A cysteine, flanked by a serine and a proline, sits in a loop of our target, a bacterial UPF0033 domain-containing protein. That loop and the helices beside it form the site for a three-helix minibinder of 81 residues. Every structure and every change in binding described here comes from computation, and none has been measured.

The target sequence: MAEKFVDARGLSCPQPVLDTKKALEEIKHGTVEVLVDTVTSKENVSRMAKKNSCQVEVETLDDGEFKLLITKTES

The starting binder: LNFKDYAIIIYITYRMAVLYKRVMALRREYRRKAKRGGGSAALLREIERIDRELSRLMSMLMKQSDEVQNKVYSLLMILLQ

Co-folded model of the target and the binder:
């Protein structure tokens, strides 16, 4: 299961990226699950995570929201 | 980091922080009015205007080097907690 969970739905830029980055900094390795409700947040969080050498899987939910599974390996 | 990079960091950080605090206050006001059965088209338009500017600032930030981006994120984490 994920080490951390971030619910960033209903938040304006830049908060989804900041909350996700904070969660990633609190673990050495593992998975962070992130919920966002806009394409823009999905893309910005994904881009930030990839620039920090994480892998990102995106699931589109039934209501049009997104769940991102971000995997951090040891750095 | 050169002088131009520091100027960009200060500009984006300050503008985002001010605009974010403003928009979240407006969102709180909008939600409060919605509970009372009244929407506010003017309030919603202002929220959307600020969200567009924040998105523009994020796009500008993401064109910068990783070092500049990480500096801005670190500062915003302090300012917006």
């Amino acid at each position: 299961m994920a080490e951390k969970f971030v619910d960033a739905r209903g938040l304006s830029c830049p908060q989804p990226v900041l909350d996700t980055k904070k969660a990633l900094e609190e673990i050495k390795h593992g998975t962070v699950e992130v919920l966002v409700d806009t394409v823009t947040s999905k893309e910005n969080v994904s881009r930030m995570a990839k620039k920090n050498s994480c892998q990102v899987e995106v699931e589109t939910l039934d209501d049009g929201e997104f769940k991102l599974l971000i995997t951090k390996t040891e750095s | 980091l050169n002088f131009k990079d520091y100027a960009i960091i200060i500009y984006i950080t300050y503008r985002m922080a001010v605009l974010y605090k403003r928009v979240m206050a407006l969102r709180r006001e909008y939600r409060r009015k919605a509970k009372r059965g009244g929407g506010s088209a003017a309030l919603l338009r202002e929220i959307e205007r600020i969200d567009r500017e924040l998105s523009r600032l994020m796009s500008m930030l993401m064109k910068q080097s990783d070092e500049v981006q990480n500096k801005v994120y670190s500062l915003l984490m302090i300012l917006l907690q």

Each round makes one or more mutations in the parent, meaning the best binder so far. Mutated residues always belong to the binder.

## Round 1: R27H and Q69Y

In the binder, R27 on helix 1 hydrogen-bonds to target S12, and Q69 on helix 3 rests against target K51. Do R27H and Q69Y together strengthen binding? No, predicted binding gets weaker, and the parent stays. Y69 still meets K51, but H27 hardly reaches S12. Histidine may be too short for that bond, though we cannot assign the loss to either mutation alone.

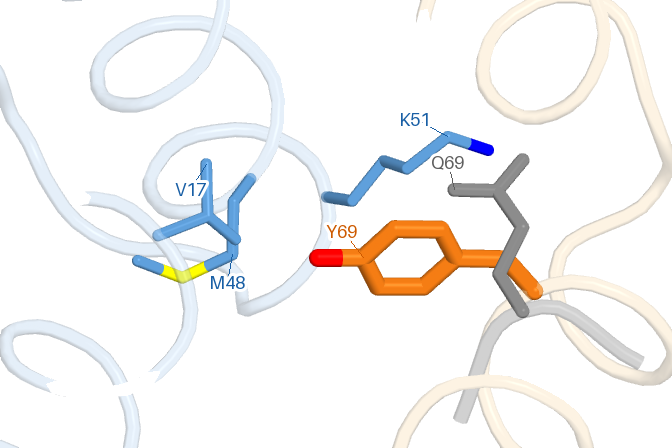
Q69Y beside target V17, M48 and K51, with the old side chain gray, the new one orange and target residues blue. The close-ups each come from a single predicted structure, whose polar contacts are dashed; the discussion ignores those that don't recur across predictions.

## Round 2: D51E and L76F

D51, on binder helix 2, also hydrogen-bonds to target S12, while L76 on helix 3 touches target L18. Is the pair D51E and L76F harmful or helpful? Neither, by prediction, so it is set aside. E51 bonds to target S12 and T40, and F76 spans target P14 and L18. Other contacts come and go: binder Y20, for example, loses target P14 and its bond to Q15. The gains and losses may cancel.

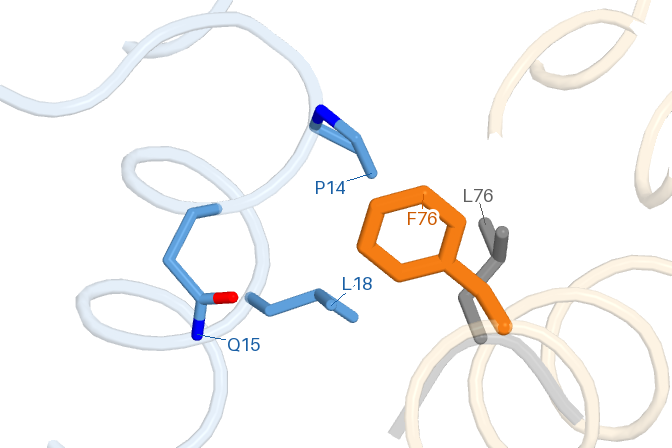
L76F near target P14, Q15 and L18, with the old binder laid onto the new pose.

## Round 3: Y73F

Y73, on binder helix 3, lies across target V17, L18, K21 and M48. Does removing its hydroxyl with Y73F damage binding? It doesn't; modelled binding is stable, and we keep the parent. F73 retains all those partners but M48, which suggests that the ring does most of the work.

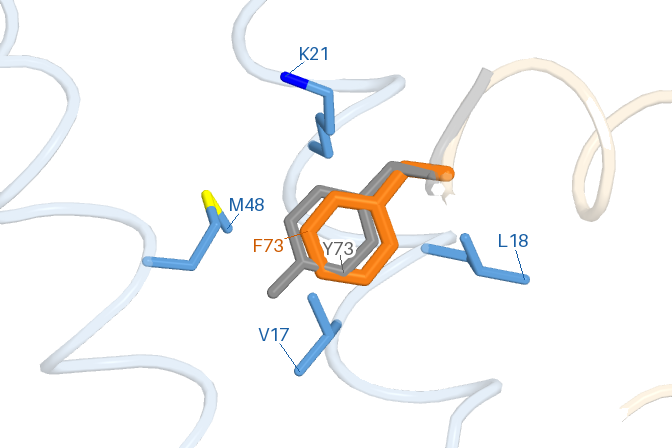
Y73F among target V17, L18, K21 and M48.

## Round 4: R27K

Return to binder R27 and its hydrogen bond to target S12. Does R27K strengthen binding? Yes, it is predicted to, and this variant becomes the parent. K27 keeps the S12 bond and adds one to the backbone of target G10. Lysine preserves the positive charge, and its compact tip probably fits between the oxygens of this loop better than arginine's broad one.

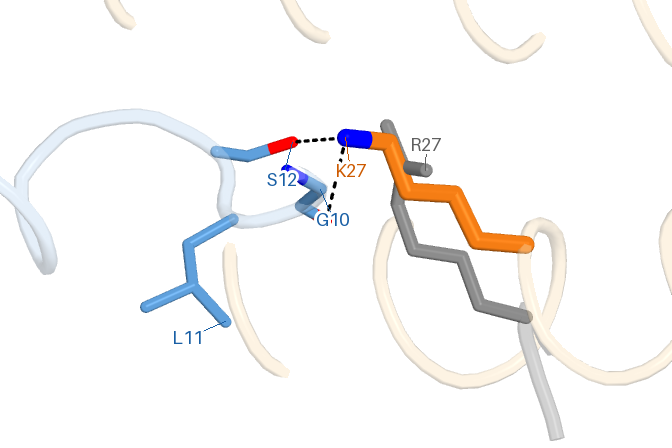
R27K beside target G10, L11 and S12.

## Round 5: Y73F

In the new parent, binder Y73 touches target V17, L18 and K21. Is Y73F harmful or helpful here? Apparently neither: computed binding is about the same, and tyrosine stays. F73 meets the same residues, so again the hydroxyl seems dispensable.

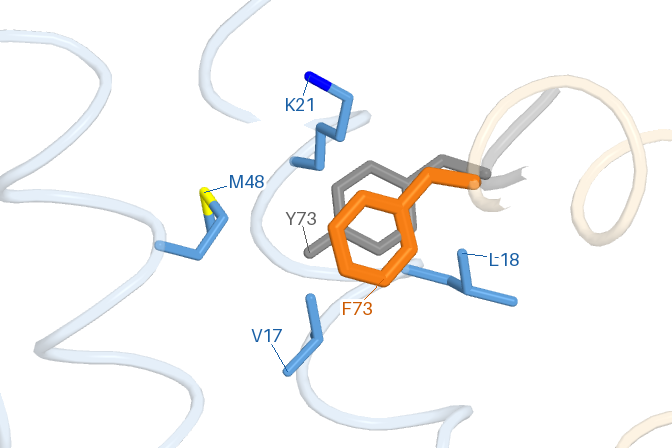
Y73F with target V17, L18, K21 and M48.

## Round 6: L54A

L54, on binder helix 2, leans on the target's loop cysteine, C13. Would you expect L54A to damage binding? It does; predicted binding suffers, and leucine is retained. A54 still touches C13, as binder M16 now does too. A lone methyl group probably leaves this fairly nonpolar side chain less well covered.

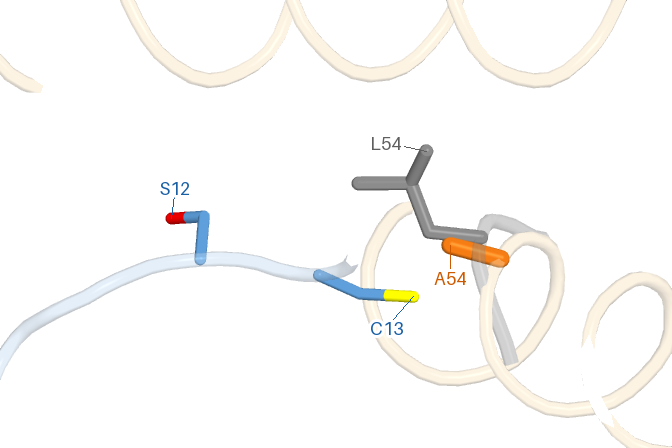
L54A next to target S12 and C13.

## Round 7: L54M

Now give binder L54, the neighbor of target C13, a longer, unbranched side chain. Does L54M strengthen binding? No, modelled binding gets much weaker, and the parent stands. M54 reaches C13, but the hydrogen bonds from binder K27 to target G10 and from binder D51 to target S12 disappear. Methionine may nudge the loop away from those partners.

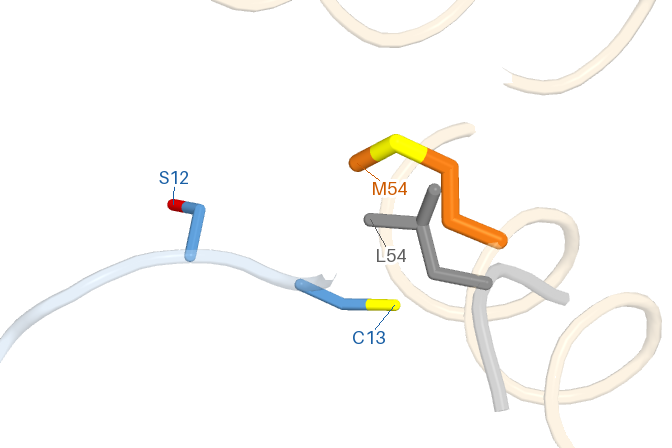
L54M next to target S12 and C13.

## Round 8: S55N

Next door on binder helix 2, S55 only grazes target T40. Is S55N harmful or helpful? Helpful, according to the prediction, and N55 joins K27 in the parent. Yet the asparagine merely brushes target C13 and T40, and binder M58 loses touch with target N44. The contacts do not explain this gain.

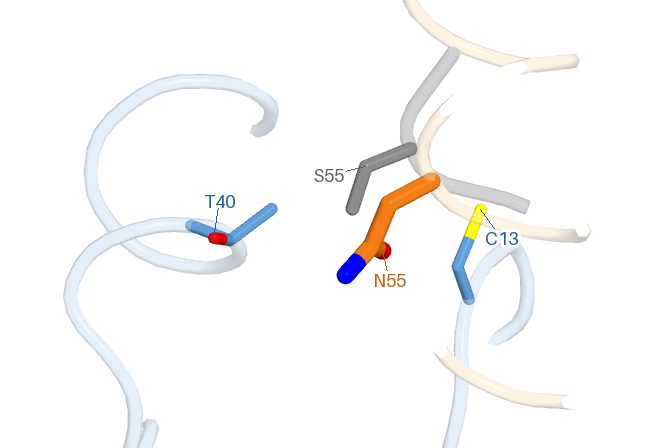
S55N near target C13 and T40.

## Round 9: L54I

Binder L54 still sits against target C13, and isoleucine has exactly the same atoms. Does L54I damage binding? It does; computed binding suffers badly, so leucine stays. I54 touches C13, but binder K27 and D51 lose the same bonds to target G10 and S12 as with methionine. Since smaller, longer and differently branched side chains all fall short, the loop seems to need leucine's particular shape.

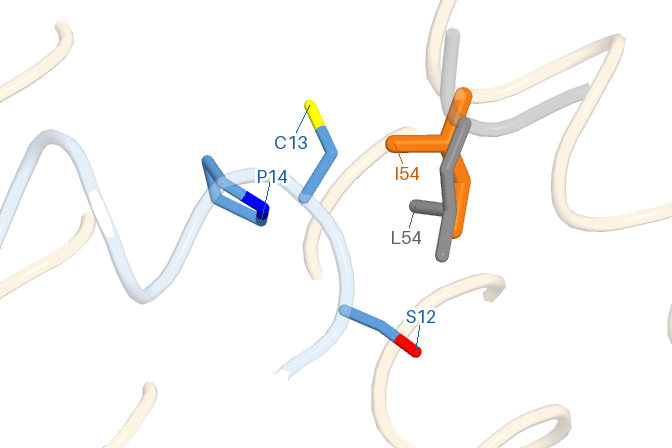
L54I beside target S12, C13 and P14.

## Round 10: N55P and M58D

On binder helix 2, N55 skims target C13 and T40, while M58 covers target C13, P14 and V17. Do N55P and M58D strengthen binding? No, predicted binding is far weaker, and both are dropped. P55 settles against C13 and T40, but D58 keeps only C13. Proline can distort a helix, and a charge is costly to bury against nonpolar groups; either or both could be responsible.

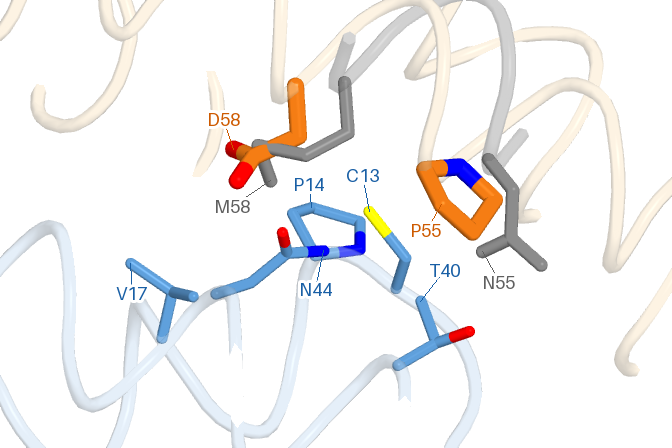
N55P and M58D with target C13, P14, V17, T40 and N44.

## Round 11: K27L and L76P

Binder K27 bonds to target G10 and S12, and binder L76 now touches target P14 and L18. Is combining K27L with L76P harmful or helpful? Very harmful, by prediction, and the parent remains. The binder cannot be placed reliably on the target, so there are no new contacts to read. Leucine's side chain cannot hydrogen-bond, and proline may break helix 3, but their shares are unknown.

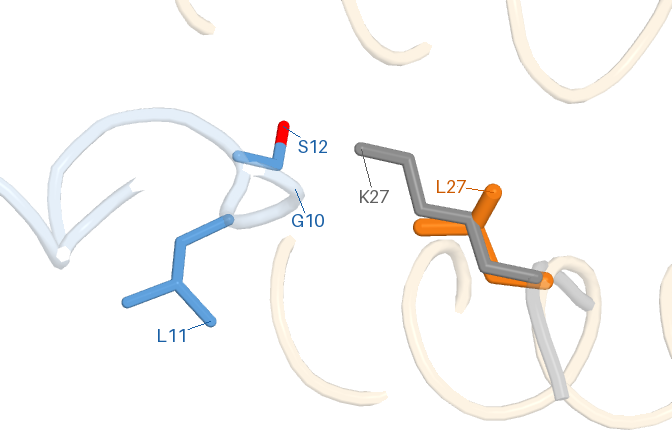
K27L with target G10, L11 and S12.

## Round 12: M16V

M16, on binder helix 1, lies against the ring of target P14. Does M16V damage binding? It does; modelled binding falls sharply, and methionine is kept. V16 still meets P14, but distant contacts lapse, including binder M62 with target R47 and binder N70 with target K21. Valine is short and less comfortable in a helix, so it may change how the whole bundle sits.

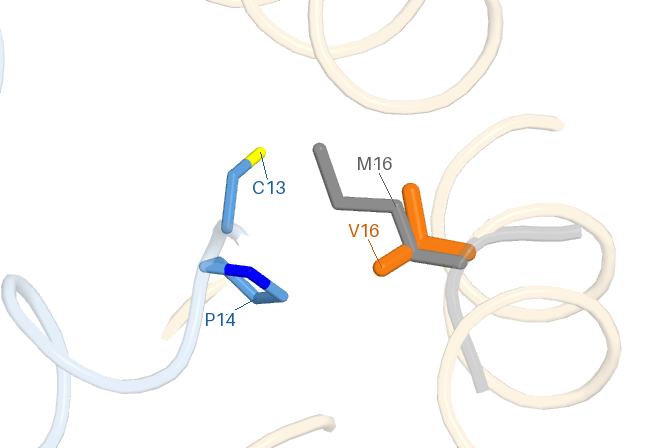
M16V beside target C13 and P14.

## Round 13: Q64Y

Q64, in the binder's loop between helices 2 and 3, has only glancing contact with target K51. Does Q64Y strengthen binding? No, computed binding gets weaker, and we leave it behind. Y64 finds no lasting partner on the target, and the contacts offer no clear cause for the loss.

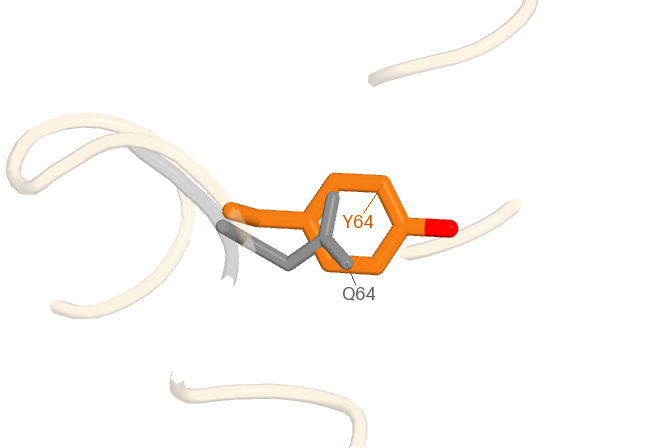
Q64Y, with no target residue near enough to draw.

## Round 14: D66N

D66, on binder helix 3, forms a salt bridge with target K51. Is removing the charge with D66N harmful or helpful? Neither, it appears from the prediction, so the parent is unchanged. N66 rests against K51 and hydrogen-bonds to its backbone, while binder N70 gains a bond to target N52. These may make up for the bridge, or the bridge may be worth little.

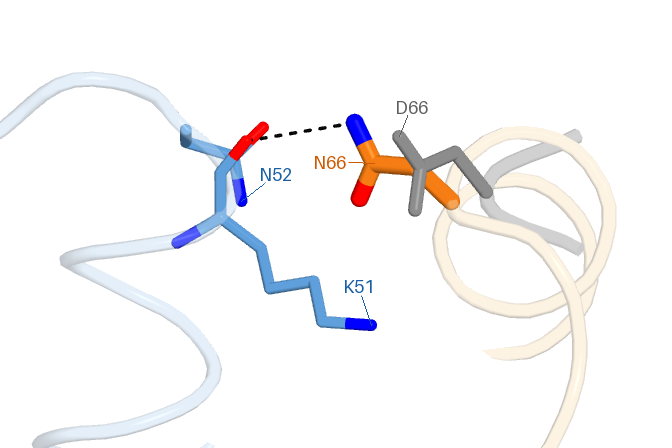
D66N near target K51 and N52.

## Round 15: S59Q and M62F

On binder helix 2, S59 has no consistent contact with the target, and M62 touches target N44 and R47. Do S59Q and M62F damage binding? They don't; predicted binding improves, and both enter the parent. Q59 hydrogen-bonds to N44 and R47, F62 lies against both and adds target M48, and binder N55 now bonds to N44 as well. Glutamine's reach and phenylalanine's broad face plausibly suit this target helix, but neither is tested alone.

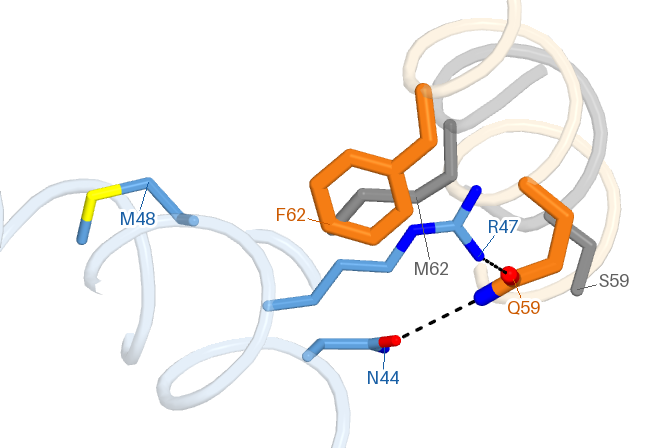
S59Q and M62F with target N44, R47 and M48.

## Round 16: D66S

Binder D66 still pairs with target K51. Does shortening it with D66S strengthen binding? No, modelled binding stays about the same, and aspartate remains. S66 scarcely reaches K51, so the salt bridge probably adds little, as is common when water competes for the charges.

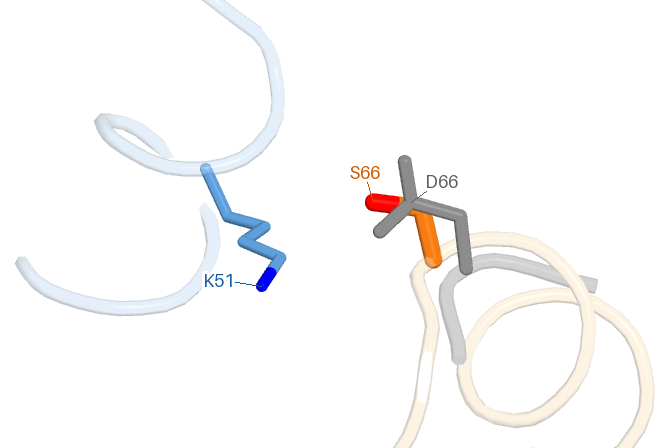
D66S beside target K51.

## Round 17: N70D

N70, on binder helix 3, hydrogen-bonds to target K21. Is adding a charge with N70D harmful or helpful? Neither, as computed, and it is not carried forward. D70 makes a salt bridge with K21, but the cost of pulling water off a carboxylate may offset the attraction.

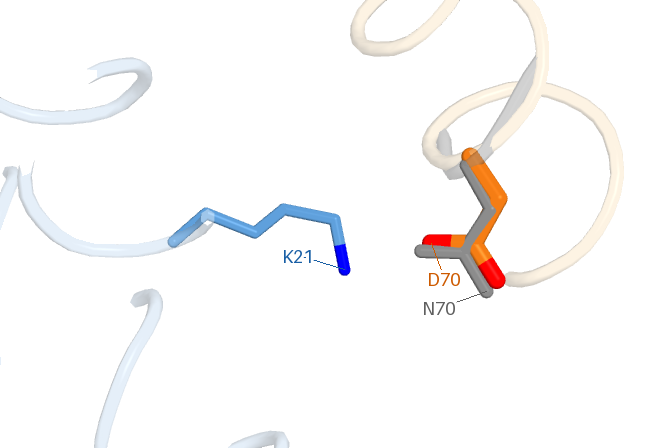
N70D beside target K21.

## Round 18: R15K

R15, on binder helix 1, has no regular partner on the target. Does R15K damage binding? It doesn't; predicted binding holds steady, and so does the parent. K15 also stays clear of the target, which likely explains why trading one positive residue for another matters so little.

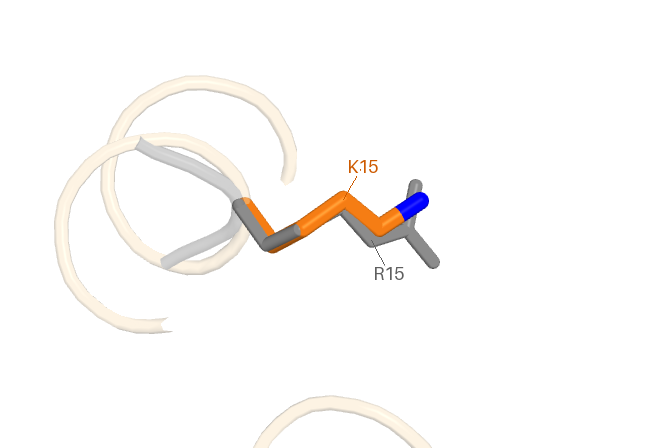
R15K, with no target residue close enough to show.

## Round 19: L54A and L76V

Binder L54 contacts target C13, and binder L76 contacts target L18. Does trimming both, with L54A and L76V, strengthen binding? No, computed binding gets far weaker, and the pair is discarded. Both smaller residues keep their partners, but binder Y20, M24 and R31 lose contacts with target C13, L11 and G10, respectively. Helix 1 seems to loosen from the loop. L54A alone is unfavorable in an earlier parent, and the share of L76V is uncertain.

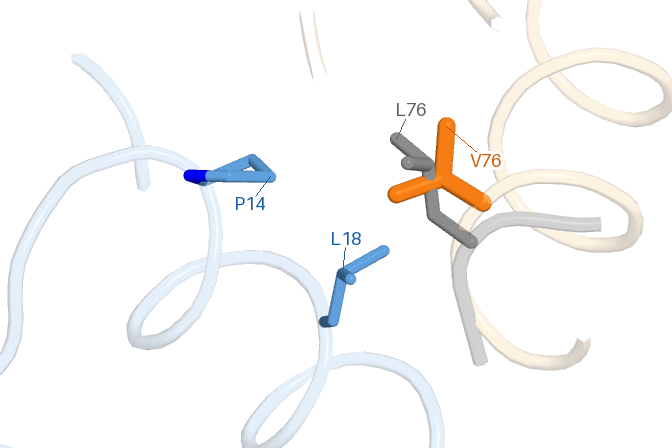
L76V near target P14 and L18.

## What does this target want?

The best design overall carries R27K, S55N, S59Q and M62F. It is predicted to bind far better than the start, and its interface is modelled with confidence.

Its sequence: LNFKDYAIIIYITYRMAVLYKRVMALKREYRRKAKRGGGSAALLREIERIDRELNRLMQMLFKQSDEVQNKVYSLLMILLQ

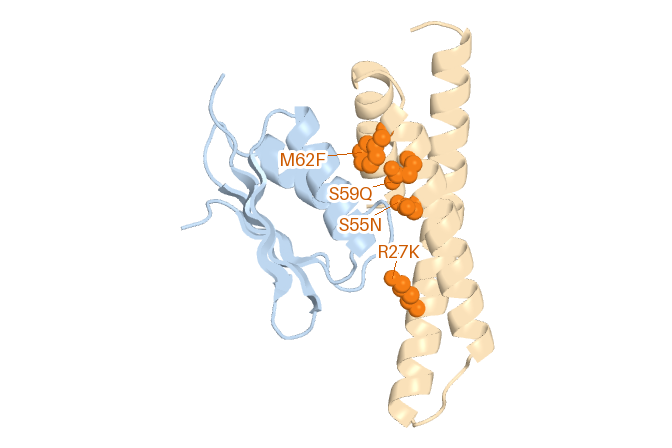
The whole final complex, with the target pale blue, the binder pale orange and side chains that differ from the start as orange spheres.

At the target's loop, the predictions favor hydrogen bonds beside closely fitted nonpolar side chains. Lysine at binder position 27 bonds to target G10 and S12, supported by binder R31 and D51. Binder M16, Y20, L54, M58 and L80 surround target C13 and P14. Position 54 prefers leucine to every alternative tried, and position 16 prefers methionine to valine.

Along the target helix bearing T40, N44, R47 and M48, the predictions favor asparagine at binder position 55, plus the combination of glutamine at 59 and phenylalanine at 62. Around target L18 and K21, binder Y73, L76 and M77 supply a mostly nonpolar surface, with tyrosine or phenylalanine serving about equally at 73. Salt bridges from binder positions 66 and 70 to the target's lysines appear optional.

And what should a binder avoid? The predictions disfavor reshaping position 54, valine at 16 and tyrosine at 64. More tentatively, since these come only in pairs, they disfavor prolines within the helices, a negative charge at 58, and side chains at 27 that fail to hydrogen-bond to the target's loop.